Q: The target is an SsuA/THI5-like domain-containing protein from Alphaproteobacteria: MKSMLTKLTASCLVVATLSMADAAKAQEPFRFAWPSAINSGVAPLTFAEALGFFEAEDLSLELISLTGSGVIIPQLTVGNIDAAYSGLEPAVLSHQPDNPDLGIYFVYNFIPNSIWEMVVLEGSDIQSIEDMRGKTIGVLALGSSNVITSKAILQSKGIAEDEVTFQAVGVGAAAYQALISGQIDVLNLFDTAHSRLELSGTAIRRLEYPEGFSGSSHGISVARATYDEKPEFFGKFGRIVAKANLACAANLEACIRSYWEAYPELAPAEAERGEAMEREKFVLTSRLENLLGEEGQYGAFPEGDWLNLVAALEAGGLVTDPDVPLNRYYTNDLVPMFNDFDPKEVVRLAEQAE

The starting minibinder is: LERLFDDLMNFDLDDLEDLSDEDVDEDFISELIDLFEYAFEHGTPSQRQKILQLAIDVYDFLYENFKGPAFPFYMDDFDALMEFFDEYDF

Folding the sequences together gives this model.
């Protein structure tokens, strides 16, 4: 009885200990918040999971759809999620004198090339930002963050905000028709929206932004306190993200298939997948070009990009103290970790995927 | 779901005029964005267009009239909602 009880007790403890140790050691969940319902923007991460990049770091991916910064930021602070994808503005604004310190911190430059674009019809007489005087610009909404940066771009070329007209057009077919019909002269949405306009058969031109205005737009935010306690945990995740983007670019079709396999409810019907694949490849290419950094510099924030953001927000009346130290907003200290991998091996693995 | 569409289609922006800065907090914005996201995802193409227009009108009203501590986050939340909407035909 004592020997059988000791054996049963030891077996339960060993099984429980091994199960907990194996789970904790083999696969620690990385809880990453997506700021909307899941969409095709997660495809590089689903591909990284399919290629075993999370398993290689002793992590598993948990993508969590959380809508709104009011939900995301408290979940970061209490440790219910580990990181979030967001725009950079909340970090700057949380350090203004009248705003609470939210305790958020950017550790990875998720979109080092701005998604925001100004486009015109192919036949437009608008050739550059300097030609915008007296023009009508279609935007998501008048209160979109992009409007602030677009006003700063125009001002950099000597065009006051009262010398143009901003019009809310949202997204989708009505926004495209506003450009096609001449209701607006310029469409000022984002990369994938303009690619969908191109796919609809409309020839467009992308206007060149002034130097310093097409930099970082989005990052991976974490709780500052959690970063201070376990920075290596975020270093592992950032390395996976760098590999994910590189792999997805190397085999875009397998990347998109990994997304449809992970989220079958979002996949097109089987008969439609051939045509849907060609559309998704075209659209995702435009986003991937903005996600890809420079080899050896994946996840790095240029200091100039933060200075330009602060200046744009100050011009927009949202920043009253532009002299807050930039190290309150972000760190590049993990960048060496993010880049500690063989890019040729990642490309090789991606190209072998089905 | 039918009730949600009826409530949204009959929504009156004048009802927002009674709000204070204290009423328009982070939870209010997150709940509003969730509502628009859910309704849009489950809508017909015609309903999606109407939900999009309502989301723009409500957001621009809040942006113009409420500058509380949560205000800076509204821009990122709305931009994320628009990226989600752009994935749909409508």
């Amino acid at each position: 009885m004592k020997s059988m009880l000791t054996k049963l007790t030891a077996s339960c403890l060993v099984v429980a200990t091994l199960s907990m140790a194996d789970a904790a050691k083999a696969q620690e969940p990385f809880r990453f918040a997506w700021p909307s319902a899941i969409n095709s923007g997660v495809a590089p991460l689903t591909f990284a999971e399919a290629l075993g990049f999370f398993e290689a770091e002793d992590l598993s991916l948990e993508l969590i759809s959380l809508t709104g910064s009011g939900v995301i930021i408290p979940q970061l602070t209490v440790g219910n999620i580990d990181a979030a994808y967001s725009g950079l503005e909340p970090a700057v604004l949380s350090h203004q004198p009248d705003n609470p310190d939210l305790g958020i911190y950017f550790v990875y430059n998720f979109i080092p090339n701005s998604i925001w674009e100004m486009v015109v019809l192919e036949g437009s007489d608008i050739q550059s930002i300097e030609d915008m005087r007296g023009k009508t610009i279609g935007v998501l909404a008048l209160g979109s963050s992009n409007v602030i940066t677009s006003k700063a771009i125009l001002q950099s070329k000597g065009i006051a905000e009262d010398e143009v007209t901003f019009q809310a057009v949202g997204v989708g077919a009505a926004a495209y028709q506003a450009l096609i019909s001449g209701q607006i002269d310029v469409l000022n949405l984002f990369d994938t929206a303009h690619s969908r306009l191109e796919l609809s058969g409309t020839a467009i031109r992308r206007l060149e932004y002034p130097e310093g205005f097409s930099g970082s737009s989005h990052g991976i935010s974490v709780a500052r306190a959690t970063y201070d306690e376990k920075p290596e945990f975020f270093g592992k995740f950032g390395r996976i993200v760098a590999k994910a983007n590189l792999a997805c670019a190397a085999n875009l079709e397998a990347c998109i298939r990994s997304y449809w396999e992970a989220y079958p409810e979002l996949a097109p019907a089987e008969a439609e997948r051939g045509e849907a694949m060609e559309r998704e490849k075209f659209v995702l290419t435009s986003r991937l070009e903005n996600l890809l950094g420079e080899e050896g510099q994946y996840g790095a924030f240029p200091e100039g990009d933060w200075l330009n953001l602060v200046a744009a927000l100050e011009a927009g009346g949202l920043v009253t103290d532009p002299d807050v130290p930039l190290n309150r907003y972000y760190t590049n200290d993990l960048v060496p970790m993010f880049n500690d991998f063989d890019p040729k091996e990642v490309v090789r693995l991606a190209e072998q995927a089905e | 779901l039918e009730r949600l569409f009826d409530d949204l289609m009959n929504f009156d922006l004048d009802d927002l005029e009674d709000l204070s800065d204290e009423d328009v907090d982070e939870d209010f914005i997150s709940e509003l964005i969730d509502l628009f996201e859910y309704a849009f995802e489950h809508g017909t193409p015609s309903q999606r267009q109407k939900i999009l227009q309502l989301a723009i009108d409500v957001y621009d009203f809040l942006y113009e009239n409420f500058k509380g501590p949560a205000f800076p986050f509204y821009m990122d939340d709305f931009d994320a909602l628009m990226e989600f909407f752009d994935e749909y035909d409508f």

A: All structures and binding effects here are computed predictions, not experimental findings.

Q: What happens when the binder takes leucine 52 to phenylalanine, phenylalanine 73 to leucine and glutamate 87 to methionine?

A: The modelled interface deteriorates sharply. Glu87, in the binder's helix 5, hydrogen-bonds to target Ser40 and forms a salt bridge with Arg196; methionine does neither. Leu73 also reaches less of the target, while Phe52 adds target Gly170. The lost polar bonds are a plausible cause, though no swap is isolated.

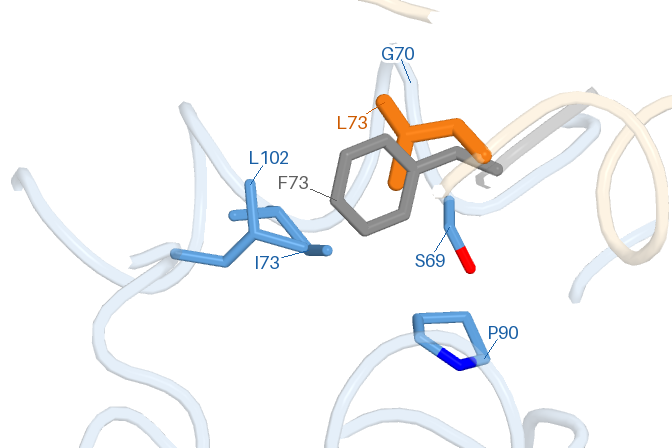
Phenylalanine 73 to leucine near target Ser69, Pro90 and Leu102, with the old side chain gray, the new orange and the target blue. In every panel, a dashed line is a polar contact in that particular model; a bond that most other predictions lack is treated as absent in the text.

Q: And phenylalanine 78 to isoleucine, alanine 80 to leucine and phenylalanine 90 to leucine?

A: This mutant is predicted to be neutral, so the starting design stays. Ile78 gives up packing against target Leu140 and Ala141, Leu80 adds target Gly68, and Leu90 preserves the ring's contacts. These hydrophobic exchanges may be tolerated or may cancel out.

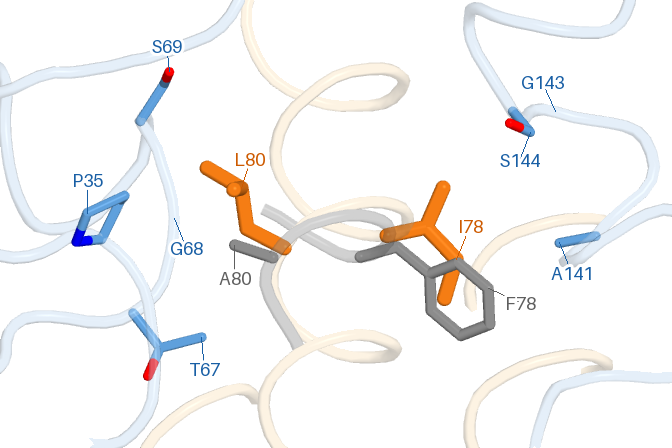
Alanine 80 to leucine and phenylalanine 78 to isoleucine, near target Pro35, Gly68 and Ala141.

Q: What about leucine 52 to lysine, methionine 75 to isoleucine and glutamate 87 to isoleucine?

A: A much weaker binder is expected. Ile87 cannot bond to target Ser40 or Arg196. Lys52 trades nonpolar packing on target Val171 for a backbone hydrogen bond, and Ile75 shifts from target Ser145, Ile148 and Leu318 toward Pro90 and Leu93.

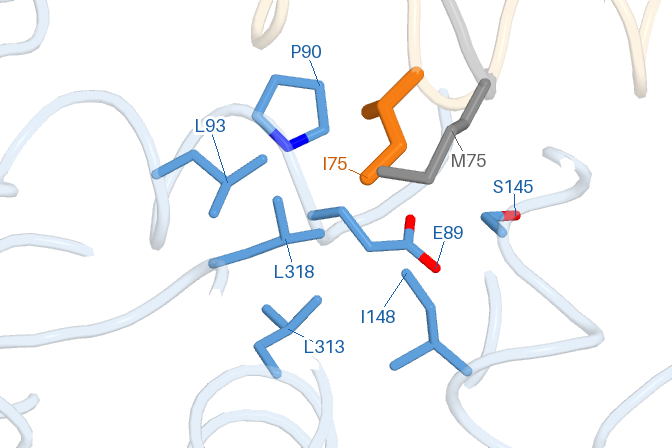
Methionine 75 to isoleucine among target Pro90, Leu93, Ile148 and Leu318.

Q: How do aspartate 79 to proline, glutamate 83 to threonine and aspartate 86 to valine fare?

A: They are predicted to be strongly deleterious, and the binder has no reliable placement. Originally, Asp79 hydrogen-bonds to target Ser144 and Ser145, while Glu83 and Asp86 pair with target Arg287 and Arg196. Removing these acids probably costs important anchors, and proline may also distort helix 5.

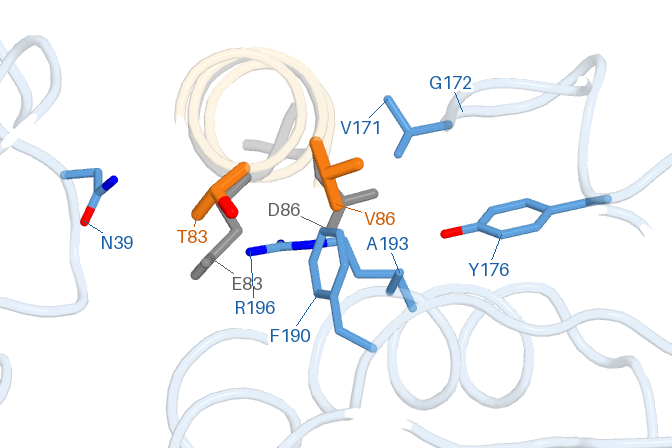
Aspartate 86 to valine and glutamate 83 to threonine, overlaid on the earlier pose near target Phe190 and Arg196.

Q: Suppose the swaps are tyrosine 63 to methionine, methionine 75 to histidine and aspartate 76 to leucine?

A: The modelled interaction gets weaker. His75 loses the methionine's hydrophobic partners, target Ile148 and Leu318. Leu76 removes a negative charge near target Glu89, but also a hydrogen bond to Gly87. Met63 still lies against target Gly143.

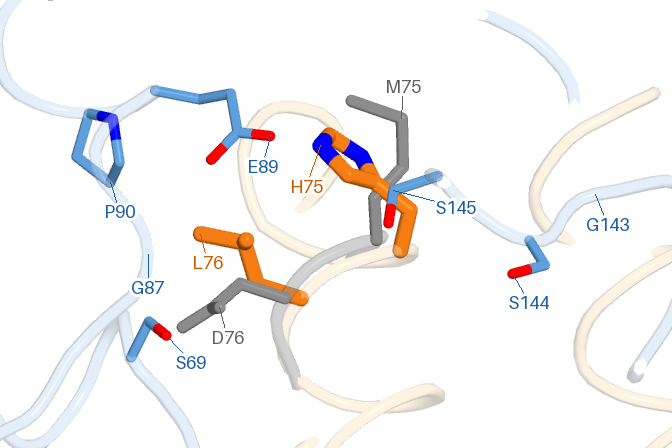
Methionine 75 to histidine and aspartate 76 to leucine, near target Gly87, Glu89 and Ser145.

Q: What comes of isoleucine 33 to phenylalanine, glutamate 41 to leucine and tyrosine 59 to tryptophan?

A: The modelled interface improves, and all three swaps carry forward. The contacts offer little explanation. Trp59, in helix 4, keeps the tyrosine's hydrogen bond to target Gly143 but loses Ala141. Phe33 only grazes target Thr67, and position 41 has no lasting contact either way.

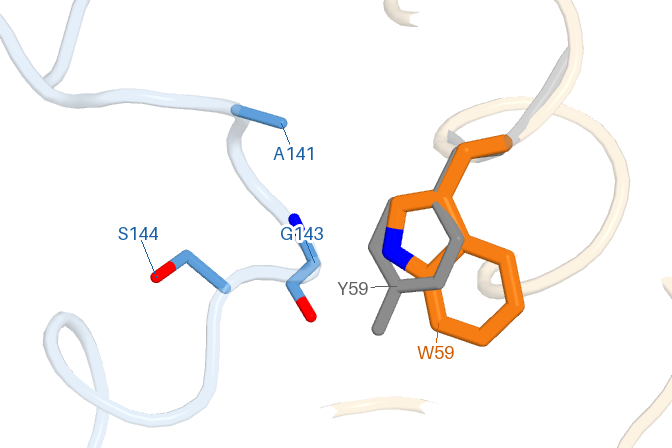
Tyrosine 59 to tryptophan beside target Ala141, Gly143 and Ser144.

Q: From that design, what about glutamate 37 to arginine, isoleucine 56 to valine and aspartate 77 to glycine?

A: The predicted binding hardly changes, and the swaps are dropped. Arg37 moves a backbone hydrogen bond from target Ala37 to Ser36, and the shorter Val56 loses target Gly170. Gly77 gives up hydrogen bonds to target Ser69, perhaps offset by a new one from the binder's backbone at Phe73.

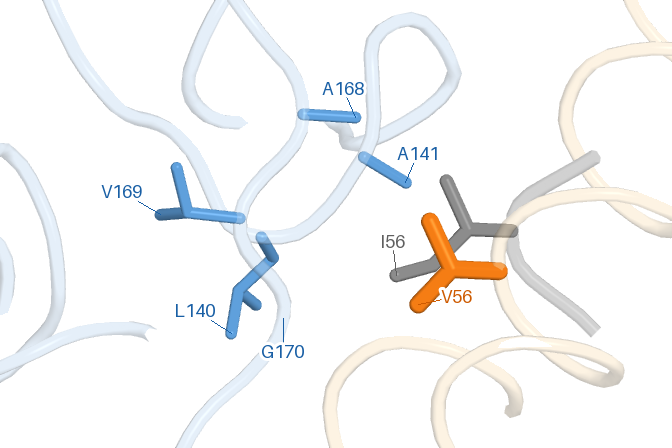
Isoleucine 56 to valine near target Ala141 and Gly170.

Q: And isoleucine 56 to tyrosine, methionine 75 to isoleucine and glutamate 87 to phenylalanine?

A: This is expected to be a weaker binder than the best design so far. Phe87 rests against target Asn39 and Gly41, but a ring cannot replace the bonds to Ser40 and Arg196. Ile75 loses target Ile148, and Tyr56 leaves target Ala141 for Ala168 and Val169.

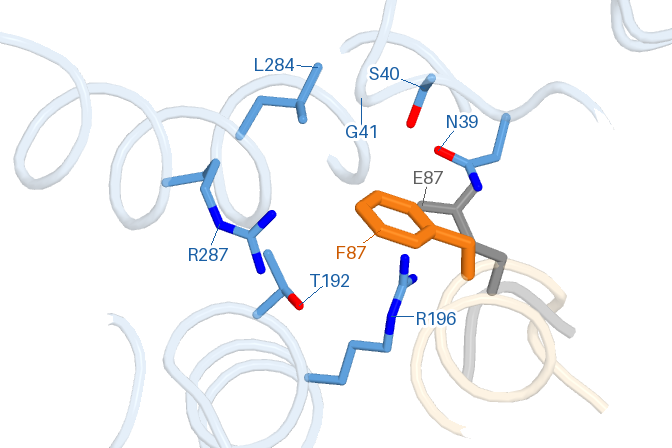
Glutamate 87 to phenylalanine near target Asn39, Ser40 and Arg196.

Q: How does a mutant with leucine 52 to tyrosine, phenylalanine 73 to isoleucine and phenylalanine 84 to serine compare?

A: Its modelled interface deteriorates. Ile73 retains only Pro90 and Leu93 of the target patch that the ring covers, and little Ser84 scarcely reaches target Ser36 and Ala37. Tyr52 gains a hydrogen bond to target Val171, but the binder's Phe90 loses its packing there, possibly through crowding.

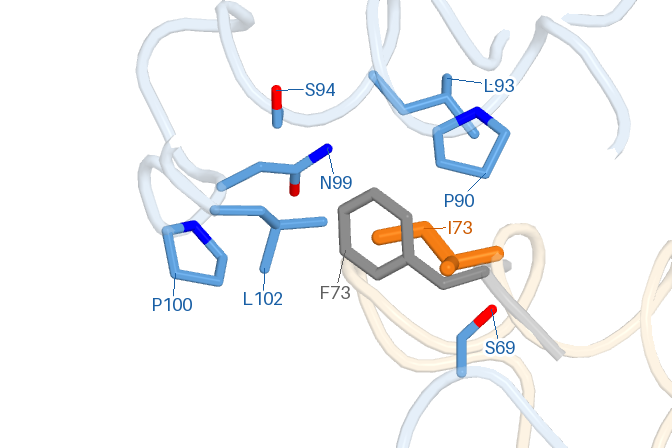
Phenylalanine 73 to isoleucine near target Pro90, Leu93 and Leu102.

Q: What follows from glutamate 37 to aspartate, phenylalanine 78 to lysine and glutamate 87 to glutamine?

A: The modelled interaction gets far weaker, with no dependable binding position. Glutamine has glutamate's shape without its charge, so the salt bridge to target Arg196 may be what matters. However, Lys78 also puts a charge where a ring meets target Ala141, and Asp37 shortens a hydrogen-bonding side chain.

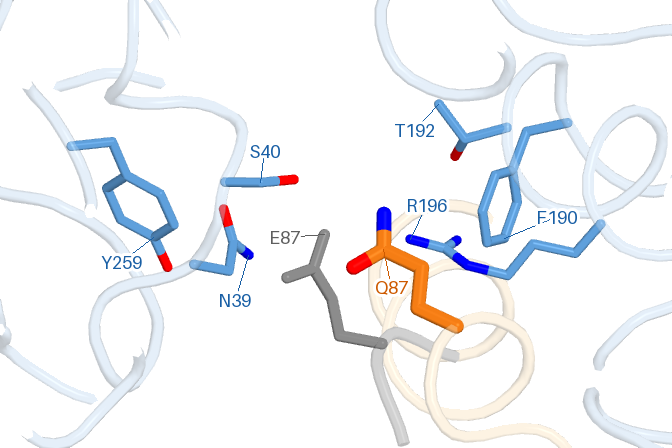
Glutamate 87 to glutamine, overlaid on the earlier pose near target Ser40 and Arg196.

Q: What about tyrosine 63 to phenylalanine, methionine 75 to valine and alanine 80 to threonine?

A: Together they are predicted to be neutral and are not kept. Phe63 and Thr80 preserve contact with target Gly143 and Pro35, respectively. Val75 loses target Ile148, which suggests that this contact is dispensable and may not explain the earlier setbacks involving position 75.

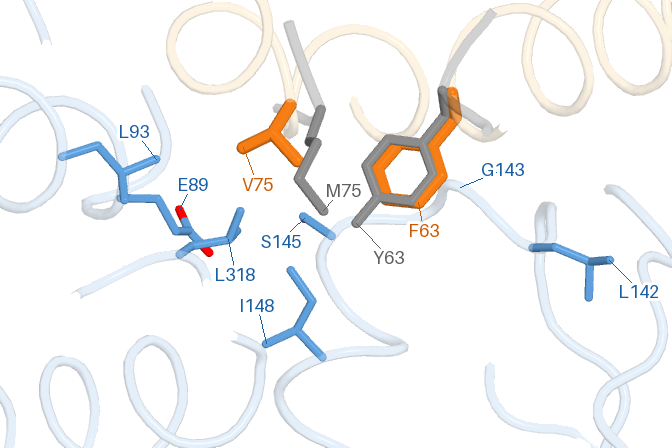
Methionine 75 to valine and tyrosine 63 to phenylalanine, near target Gly143, Ser145 and Ile148.

Q: And glutamate 37 to arginine, proline 69 to tyrosine and aspartate 76 to tyrosine?

A: A weaker binder is expected, even though Tyr76 replaces an unfavorable charge pairing with a hydrogen bond to target Glu89. Arg37 moves from target Ser36 and Ala37 to Thr67, and the loop residue Tyr69 finds no stable partner. Binder Phe73 and Glu87 also lose contacts, perhaps because the bulkier residues shift helix 5.

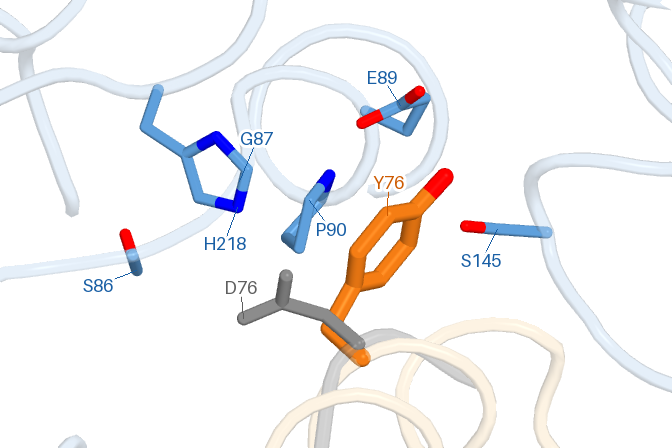
Aspartate 76 to tyrosine near target Gly87, Glu89 and Pro90.

Q: What happens with phenylalanine 71 to valine, phenylalanine 73 to leucine and aspartate 76 to glycine?

A: The mutant is predicted to be beneficial and becomes the best design so far. Gly76 removes the charge near target Glu89 without adding bulk, which may let the helix settle: binder Tyr74 now meets target Gly68 and hydrogen-bonds to Gly70. Leu73 covers less than the ring but holds target Pro90 and Leu102, and position 71 remains without steady contact. Leu73 also appears in the first mutant, so its effect likely depends on the accompanying swaps.

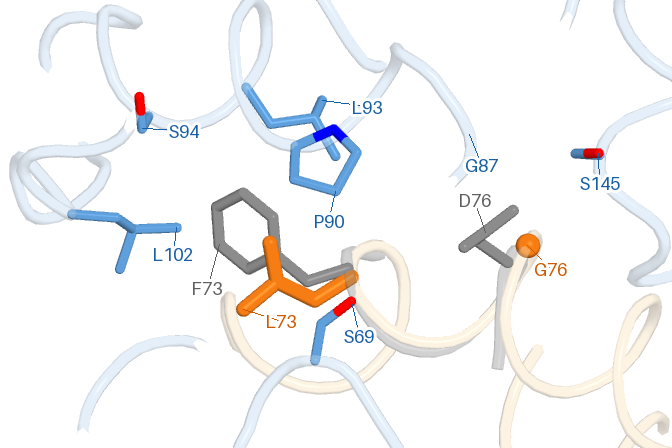
Phenylalanine 73 to leucine and aspartate 76 to glycine, near target Gly87, Pro90 and Leu102.

Q: On that background, what about glutamate 26 to isoleucine, leucine 52 to tyrosine and proline 72 to alanine?

A: The modelled interface deteriorates greatly. Tyr52 gains hydrogen bonds to the target backbone at Val169 and Val171, but binder Phe90 again loses Val171. Ala72 largely withdraws from target Leu318, while Ile26 still touches target Gly70. These changes do not readily explain so large a drop.

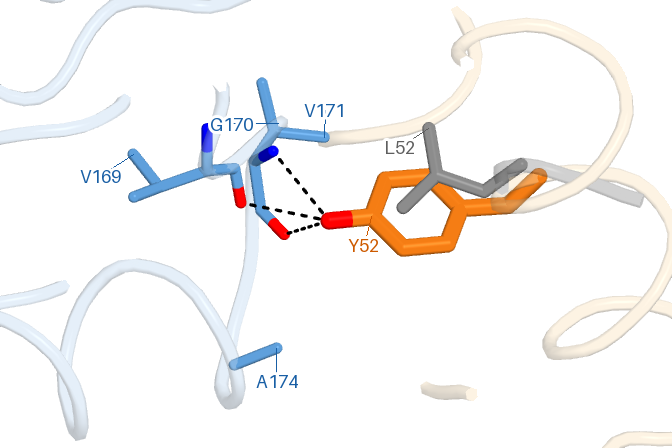
Leucine 52 to tyrosine beside target Val169, Gly170 and Val171.

Q: And tyrosine 63 to histidine, aspartate 86 to tyrosine and glutamate 87 to tyrosine?

A: This is expected to be a far weaker binder. Both salt bridges to target Arg196 disappear, as do the bonds to Ser40. Tyr86 hydrogen-bonds to target Thr192 and Arg196, but that apparently cannot replace charge pairing. His63 keeps its contact with target Gly143.

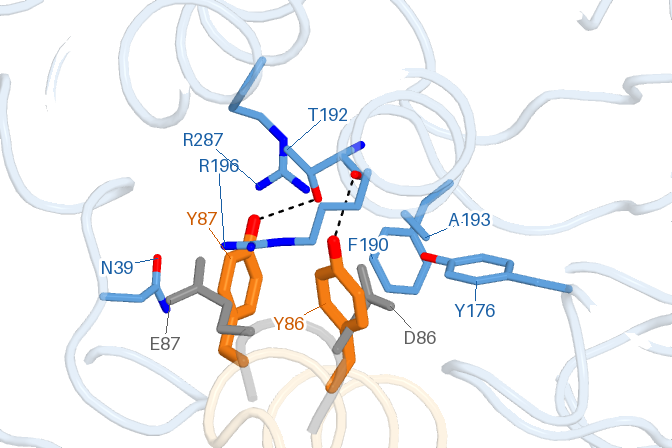
Aspartate 86 to tyrosine and glutamate 87 to tyrosine, near target Asn39, Thr192 and Arg196.

Q: Which design is best overall?

A: The one combining Phe33, Leu41 and Trp59 with Val71, Leu73 and Gly76. Its interface is confidently modelled, and it is expected to be a stronger binder than the start: LERLFDDLMNFDLDDLEDLSDEDVDEDFISELFDLFEYAFLHGTPSQRQKILQLAIDVWDFLYENFKGPAVPLYMGDFDALMEFFDEYDF

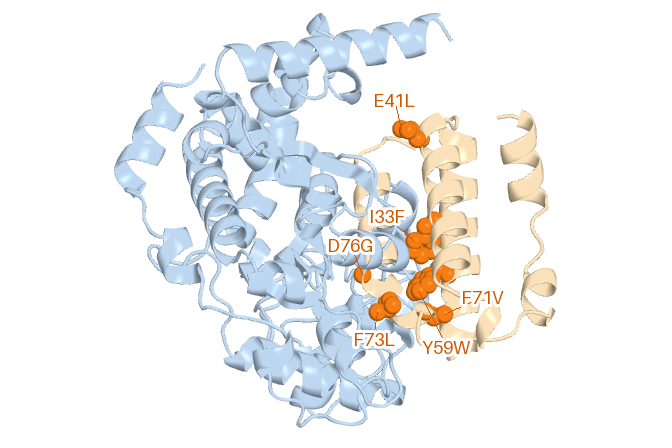
The whole final complex, with the target pale blue, the binder pale orange and side chains differing from the start as orange spheres.

Q: What does this target want from a binder?

A: The predictions favor an acidic face on binder helix 5: Asp86 and Glu87 for target Arg196, Glu87 also for Ser40, Glu83 for Arg287, and Asp79 for Ser144 and Ser145. The evidence is most consistent for Glu87, since every mutant replacing it fares worse, although swaps always come in groups.

Around these acids, the favored design uses nonpolar binder residues: Leu73 against target Pro90 and Leu102, Pro72 against Leu318, and Leu52 and Phe90 against Val171. Binder Trp59, Asp60 and Tyr74 hydrogen-bond to exposed target backbone. Binder positions 63, 75 and 80 tolerate some conservative changes, and position 76 seems to suit a tiny, uncharged residue.

The predictions argue against neutralizing the acidic face, putting bulk at binder position 76, or placing rings or lysine at 52, even when such swaps add hydrogen bonds.